# Interface mutations in a minibinder against a treble-clef zinc-finger protein

Target sequence: MQSLDSFVNCSASEAADLPLPPGVHEIHWERREYLGWRDPKLPQRGYVVIPVAGRPVGLLLRASEASLRSHSPAMCGWCQDVHYVRDVFFWSARRVGRAGRSGDTVGAFVCGAFECCENVRRTPPPQFVGFDIERATDERIAGLAERARRFAAIVVGARL

Starting minibinder, 72 residues: MKRIGPAVIIYRGNKLPADIDEVRIDPEGYLIIKMRFKDRPERTETFIEEPEEVEIYVMDKNGELRPYPIDL

The two are predicted to dock like this:
């Protein structure tokens, strides 16, 4: 509820206008590697909150115009889902500190509506007889957490 | 290293047109691409990924896209 003040790459005016995430009272962090949501009014704007060392790190994101026009099958760089993924955008975050004041940003291909946590938990089609769905799901979840955390670390200039 | 120019970056089916300023491999082995988008040319974007996950095609003098080799 209070983690919106944890947005580290926002101007003061941007921080003042941050929208609340949808379903804020229903967030189950034990089932989420991160939280992400689209701005309800600004189609290129998105927000993520990524736990880093047990603390929430909030990032304001902007989708590239070119990626918003994508119509091809694509893979999210965080969840890496190929079965349930929908739109994937190139989401950029202004870096913290001197680099960000110089206009530097860091970007990644991420699910356009930030569906990552749902996608890694949906049952994939079996690949072969004896396919261990639970282990595959655990590996996808761990990978998602690691890649999202790495992105946040790069934005803030800290190691994870 | 040096300005490369108009290109398309491909990451697992995602195609991203950009004007690439620099491509390099950092000491940890990650691919670093610094680039600019047409709609915001004043901002430098950095894309960081494992080099084996990325293909780069650069526009040559004739307007054709040619593979850009990624060195280790």
């Amino acid at each position: 509820m209070q983690s919106l003040d944890s947005f580290v790459n926002c101007s003061a005016s941007e921080a003042a206008d941050l929208p609340l995430p949808p379903g804020v009272h229903e967030i189950h962090w034990e089932r989420r590697e991160y939280l992400g949501w689209r701005d309800p009014k600004l189609p290129q704007r998105g927000y993520v909150v990524i736990p880093v060392a047990g603390r929430p790190v909030g990032l304001l994101l902007r989708a590239s115009e070119a990626s918003l026009r994508s119509h091809s099958p694509a893979m999210c760089g965080w969840c890496q889902d190929v079965h349930y993924v929908r739109d994937v955008f190139f989401w950029s975050a202004r870096r913290v500190g001197r680099a960000g004041r110089s206009g530097d940003t860091v970007g990644a291909f991420v699910c356009g509506a930030f569906e990552c946590c749902e996608n890694v938990r949906r049952t994939p089609p079996p690949q072969f007889v004896g396919f261990d769905i639970e282990r595959a799901t655990d590996e996808r979840i761990a990978g998602l957490a690691e890649r999202a955390r790495r992105f946040a670390a790069i934005v803030v200039g800290a190691r994870l | 290293m040096k300005r490369i120019g108009p290109a398309v970056i491909i990451y697992r089916g995602n195609k991203l047109p950009a004007d690439i300023d620099e491509v390099r491999i950092d000491p940890e082995g990650y691919l670093i691409i610094k680039m600019r988008f047409k709609d915001r040319p004043e901002r430098t974007e950095t894309f960081i990924e494992e080099p084996e996950e990325v293909e780069i095609y650069v526009m040559d003098k004739n307007g054709e896209l040619r593979p850009y080799p990624i060195d280790l």

The target is an elongation factor G-binding protein C-terminal treble-clef zinc-finger domain-containing protein. In the starting complex, the binder's fourth strand pairs with the backbone of target T105 and G107, while several binder side chains gather around target F90 and F109. The target's A74 to G77 loop and its charged residues R62, E65, R94 and R150 surround this patch.

All structures and binding changes here come from a computational model, with nothing measured in the lab. Each step mutates the baseline, meaning the best design so far.

## Step 1: L16F+E45L

Binder L16, on strand 2, rests against target F90 and F109, and E45, on strand 4, hydrogen-bonds to target S92 and T105. L16F+E45L is a heavy loser for predicted binding and is dropped.

The model cannot place this variant reliably. Phenylalanine may crowd the aromatic patch, and leucine cannot make the glutamate's hydrogen bonds, but their effects are not separated.

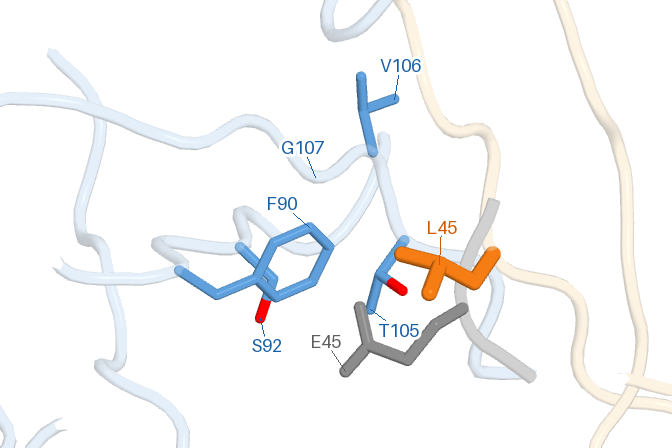
E45L beside target F90, S92 and T105, with the old side chain gray, the new one orange and target residues blue, as in all close-ups. These views use one predicted model apiece and draw its polar contacts as dashes; the description keeps to bonds found in a majority of the models.

## Step 2: D39Y+E49S

Binder loop residue D39 forms a salt bridge with target R62 and lies against E65, while E49, on strand 4, grazes target R150. Computed against the baseline, D39Y+E49S is negative for binding and is not kept.

No dependable binding mode emerges. Losing the salt bridge is one possible cause, though either mutation could be responsible.

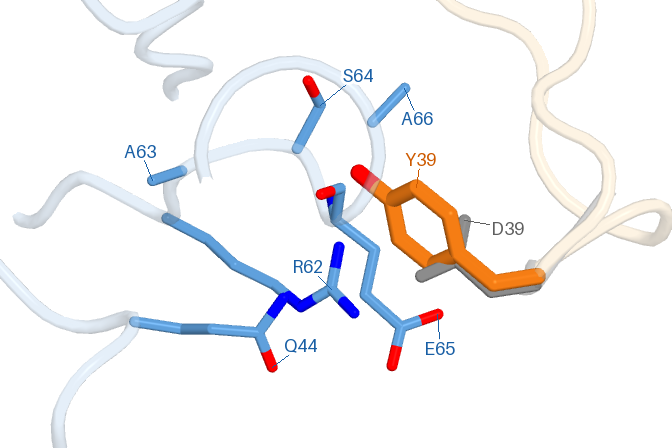
D39Y near target R62, S64 and E65, with the variant laid onto the earlier design's pose.

## Step 3: F37S+R40D

In the same binder loop, F37 contacts target S64 and F90, and R40 lies against target R62 despite their shared charge. Relative to the baseline, F37S+R40D sharply lowers predicted affinity and is dropped.

The binder's placement becomes uncertain. Aspartate ought to suit a nearby arginine, so the lost aromatic packing is a natural suspect, but the pair cannot establish that.

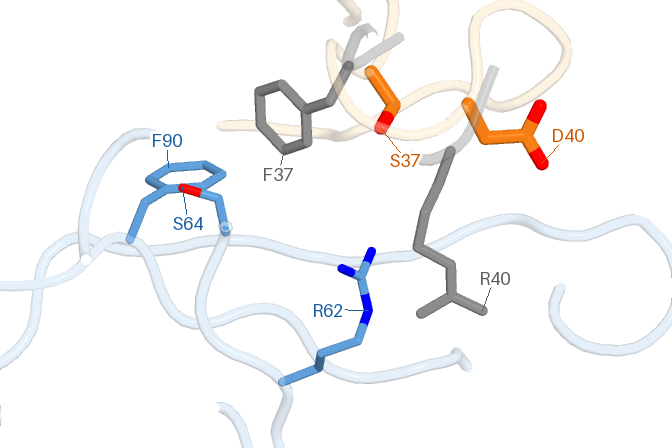
F37S+R40D with target R62, S64 and F90.

## Step 4: Y11F

Binder Y11, on strand 1, sits against target G77 and F109, and Y11F removes only its hydroxyl. Set against the baseline, the variant is a weaker predicted binder and is not kept.

The model finds no convincing arrangement for the complex, so there are no contacts to explain the loss.

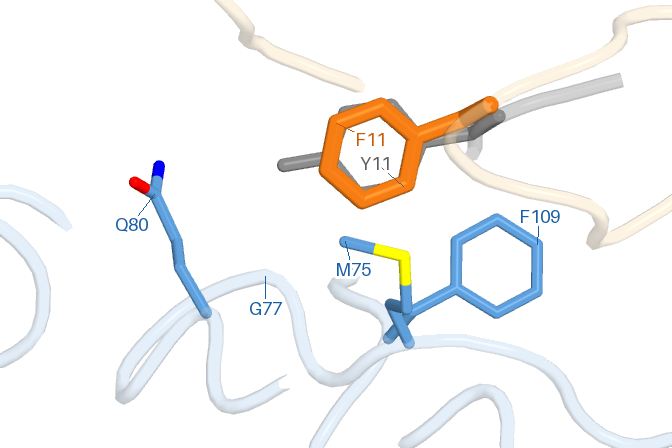
Y11F among target M75, G77, Q80 and F109.

## Step 5: E49Q

E49Q neutralizes the strand 4 residue that grazes target R150. One would expect this variant to bind about as tightly as the baseline, which stays in place.

Q49 brushes target G77, Q80 and R147. Binder E50 gains a hydrogen bond to target Q80, while D39 loses its salt bridge and F37 its contact with target S64. These changes may offset each other.

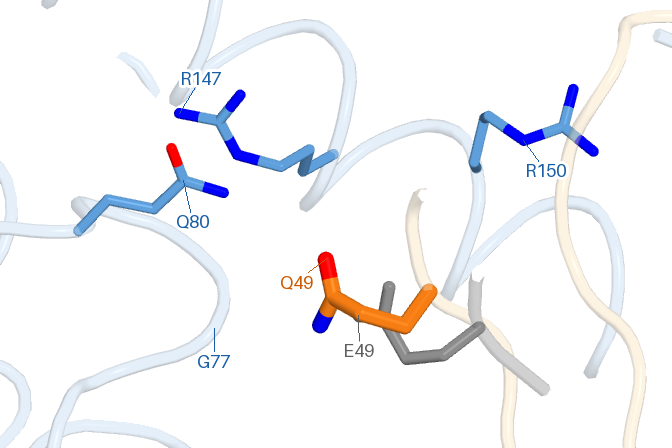
E49Q near target G77, Q80, R147 and R150.

## Step 6: Y11F+E45T

This step removes the hydroxyl from Y11, beside target G77 and F109, and shortens E45, which hydrogen-bonds to target S92 and T105. From what the model says, Y11F+E45T likely enhances binding, and it becomes the baseline.

F11 keeps the tyrosine's packing. T45 still hydrogen-bonds to target T105 and now rests on F90. Binder T44 adds a backbone hydrogen bond with target G103, although Y30 loses its bond to target R150. Threonine is compact, uncharged and favors strands, which may suit this position. Since Y11F alone fares worse, the gain appears to need E45T.

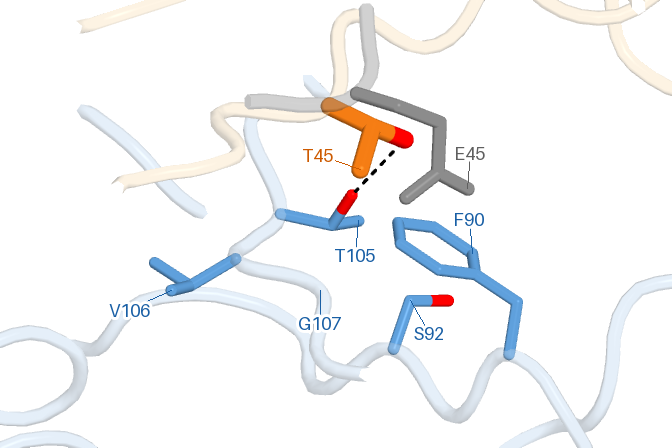
E45T beside target F90, S92 and T105.

## Step 7: Y30W

Binder Y30, on strand 3, leans on R150 in a target helix, and Y30W enlarges its ring. The prediction makes this a loser for binding, so tyrosine stays.

W30 spreads over target E146, R147 and R150, and binder D26 and E28 gain salt bridges to R150. Elsewhere, binder R12 loses its backbone hydrogen bond with target M75. The extra helix contacts may come at the expense of the fit along that loop.

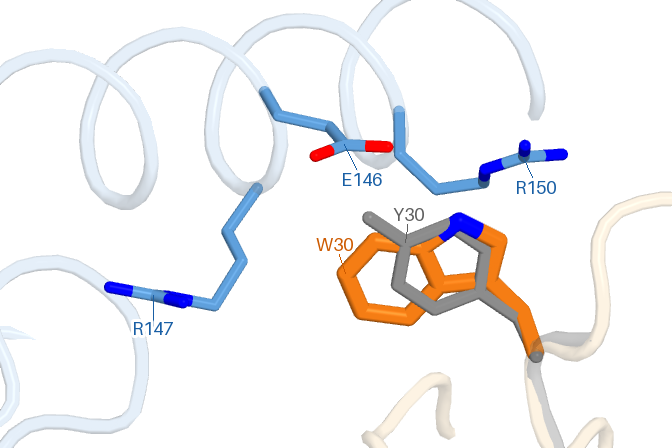
Y30W against target E146, R147 and R150, with the old binder laid onto the new pose.

## Step 8: D39V+I48W

Binder D39 lies against the similarly charged target E65, and I48, on strand 4, contacts target I154. The computed effect of D39V+I48W on binding is negative, leaving the baseline unchanged.

V39 makes no lasting contact, and binder R40 stops packing against target R62. W48 reaches target R150 as well as I154. Either a loosened loop or an oversized ring could account for the result.

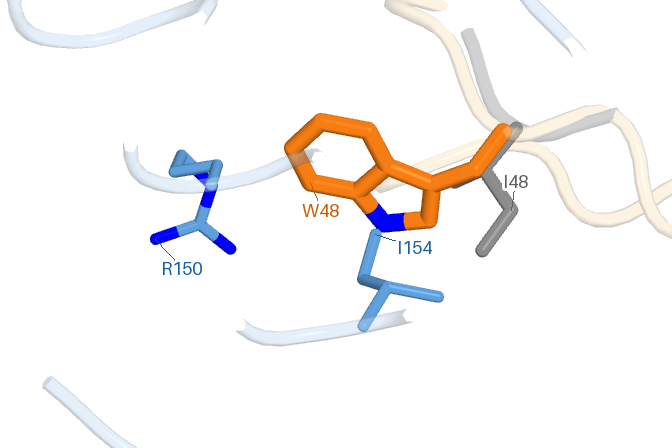
I48W beside target R150 and I154.

## Step 9: G13I

Binder loop residue G13 only skims target P73 and A74, and G13I gives it a branched, nonpolar side chain. The mutation raises predicted affinity over the baseline and is carried forward.

I13 settles against target P73, A74 and M75. Binder N14 also gains contact with M75, and Y30 recovers its bond to target R150. The added packing plausibly outweighs the backbone hydrogen bonds lost from R12 to target M75 and from T44 to target G103.

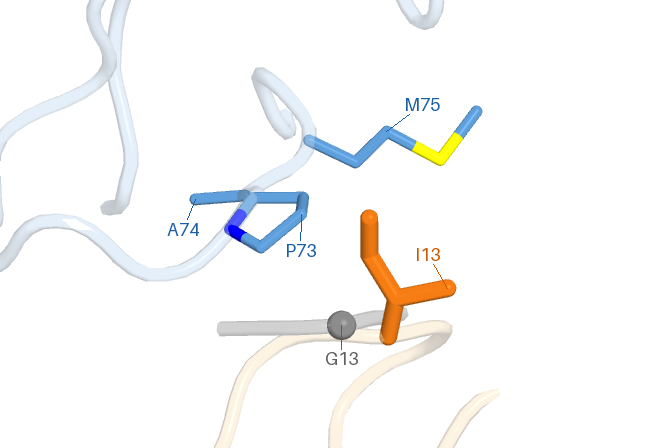
G13I with target P73, A74 and M75.

## Step 10: T44I

Binder T44, on strand 4, hydrogen-bonds to target D104 and pairs with the backbone of T105. Set against the baseline, T44I is modelled as a weaker binder and is dropped.

I44 keeps the backbone pairing but loses the D104 bond and a further bond to T105. Both side chains are beta-branched, so the missing hydroxyl is a likely cause.

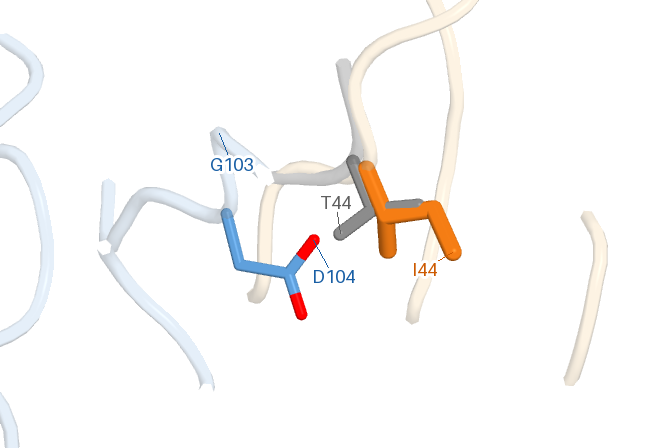
T44I beside target G103 and D104.

## Step 11: R43E

Binder loop residue R43 touches target G103 and sits close to the positive charge of target R94. One would expect R43E to bind more tightly than the baseline, and it is carried forward.

E43 forms a salt bridge with target R94 and contacts T105. Binder T44 regains its backbone bond with target G103, and binder R24 and T46 reach target L160. Turning repulsion into attraction probably helps seat the adjoining strand.

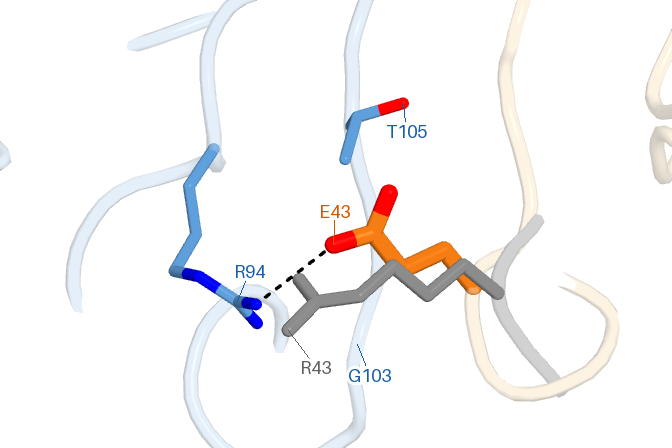
R43E near target R94, G103 and T105.

## Step 12: I13G+F47Y

I13G removes the side chain lying on target P73, A74 and M75. F47Y adds a hydroxyl to the strand 4 ring that contacts target F90 and F109. According to the model, the pair likely diminishes binding, and it is not kept.

The binder shifts, and G13 only skims the target loop. Y47 leaves the aromatic patch to contact target V106 and I154 and hydrogen-bond to R95. The hydroxyl may fit poorly in the original nonpolar site, though F47Y is not tested alone.

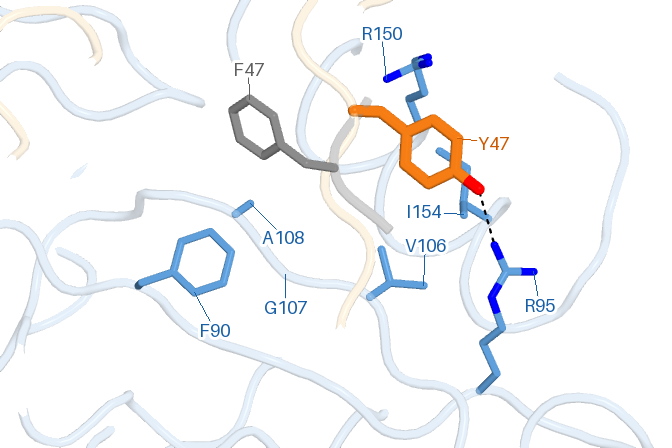
F47Y among target F90, R95, V106 and I154.

## Step 13: N14M+E49P

Binder N14, on strand 2, contacts target A74 and F109 and hydrogen-bonds to the M75 backbone, while E49 grazes target R150. N14M+E49P comes out a loser for predicted binding and is dropped.

M14 touches target A74, M75, V88 and F109 without the hydrogen bond, and binder I13 loses contact with A74 and M75. P49 has no steady partner. Methionine may displace its neighbor, or proline may distort strand 4.

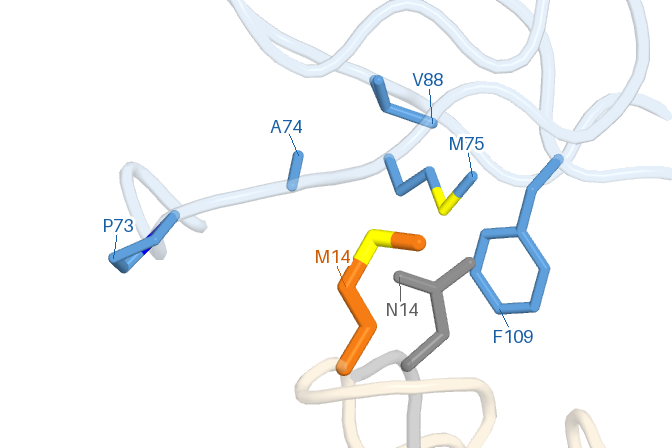
N14M with target A74, M75, V88 and F109.

## Step 14: I13G+E53D

I13G again strips the side chain from target P73, A74 and M75, while E53D shortens a binder loop residue with no stable target contact. Computed against the baseline, the pair is positive for binding and is carried forward.

G13 touches the target only lightly, and D53 remains unengaged. Binder R12 recovers its backbone bond with target M75, and F11 gains packing on M75. Glycine may let the loops fit more closely in this background. Since isoleucine helps in step 9 and E53D is not isolated, the cause remains uncertain.

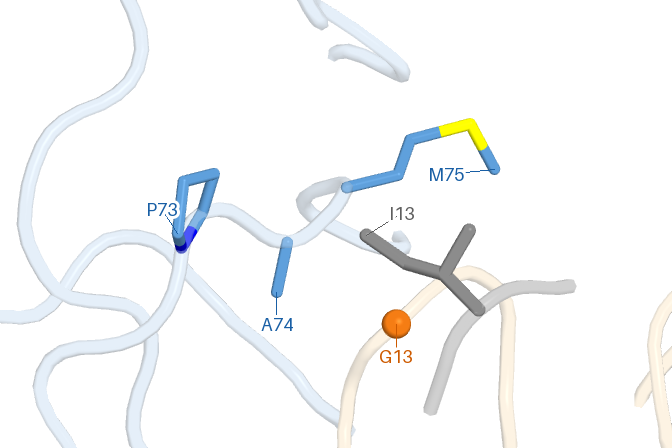
I13G beside target P73, A74 and M75.

## Step 15: T45E

Binder T45 rests on target F90 and hydrogen-bonds to T105, and T45E restores the starting residue. Predicted affinity falls far below the baseline, so threonine stays.

E45 contacts target F90 and T105 and hydrogen-bonds to S92, T105 and the G107 backbone, while binder F11 loses its contact with target M75. These contacts alone do not explain so large a drop. Burying a charge may cost more than the new hydrogen bonds repay, which would also fit step 6.

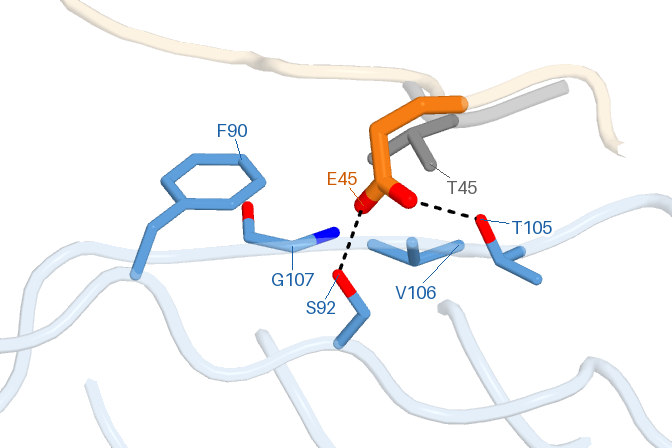
T45E among target F90, S92, T105 and G107.

## Step 16: R12N

Binder loop residue R12 lies against target M75, and their backbones share a hydrogen bond. Set against the baseline, R12N is a weaker binder in the model and is dropped.

N12 keeps both interactions, so the contacts leave this loss unexplained.

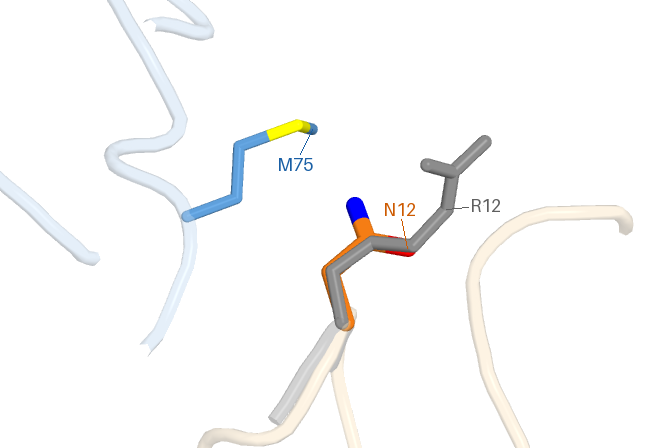
R12N beside target M75.

## Step 17: L16F+T44L

Binder L16 contacts target F90 and F109, and T44 pairs with the backbone of target G103 and T105. One would expect L16F+T44L to bind far more weakly than the baseline, and it is not kept.

The model cannot settle on a binding mode. Both variants containing L16F behave this way, suggesting crowding at the aromatic patch. Each also replaces a polar strand 4 residue with leucine, however, so the blame cannot be assigned.

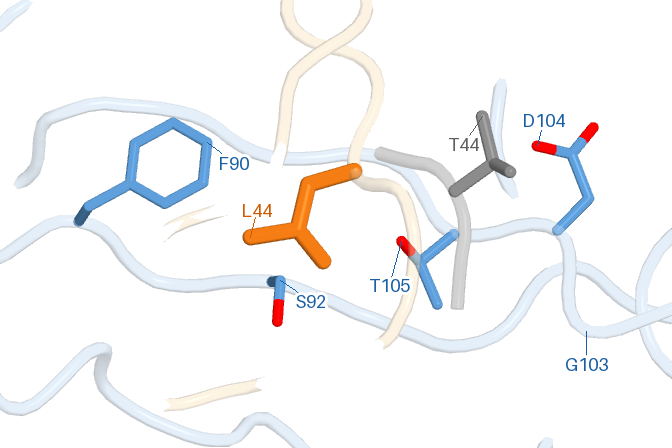
T44L near target G103, D104 and T105.

## Step 18: F11I+N14V

Binder F11 covers target M75, G77 and F109, while N14 contacts target A74 and F109 and bonds to the M75 backbone. From what the model says, F11I+N14V likely diminishes binding severely, and it is dropped.

I11 retains only target F109, and V14 touches target P73 and A74 with no hydrogen bond. Binder R12 loses its backbone bond, and L16 loses contact with target F90. Together, the two beta-branched residues appear to loosen the hold on the target loop.

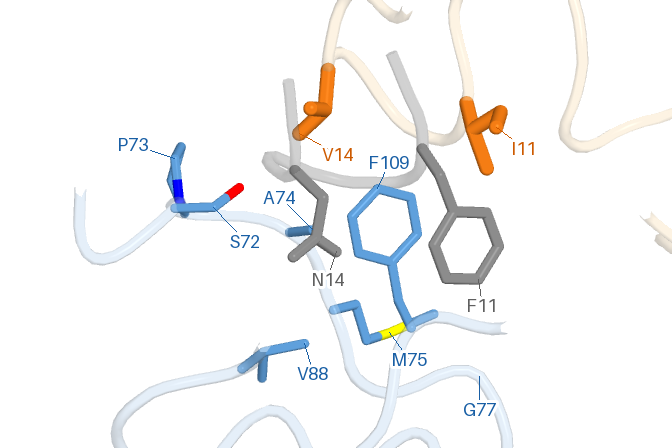
F11I+N14V with target P73, A74, M75, G77 and F109.

## Final design: Y11F+R43E+E45T+E53D

The best design is the one from step 14, with position 13 back at glycine. Its interface is modelled with confidence, and its predicted binding is far better than that of the starting design.

Final sequence: MKRIGPAVIIFRGNKLPADIDEVRIDPEGYLIIKMRFKDRPEETTTFIEEPEDVEIYVMDKNGELRPYPIDL

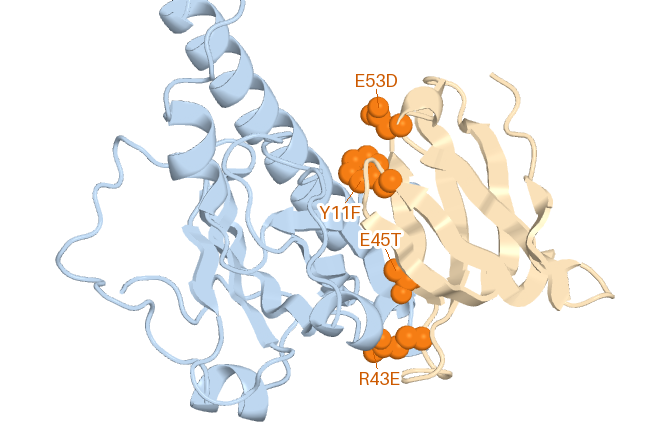
The whole final complex, with the target pale blue, the binder pale orange and the side chains that differ from the start as orange spheres.

## What this target wants from a binder

The predictions favor a binder strand that pairs with target G103, T105 and G107, here through T44 and T46. The clearest side-chain preferences are a small, neutral threonine at 45 beside target F90, an acidic residue at 43 facing target R94, and threonine over isoleucine at 44.

The favored designs cover target F90 and F109 with nonpolar side chains at binder 11, 16, 37 and 47, and meet the target's R150 and I154 with Y30 and I48. In the best design, the R12 backbone and the N14 amide hold the backbone of target M75. Arginine is preferred to asparagine at 12, while position 13 accepts glycine or isoleucine depending on the background. D53 has no evident interface role.

The predictions argue against glutamate at 45 and tryptophan at 30. Paired mutations also cast doubt on added bulk at 16, 47 or 48, loss of the ring at 11 or 37, and nonpolar replacements at 14. Extra contacts alone are a poor guide, since several variants gain them and are still predicted to bind more weakly.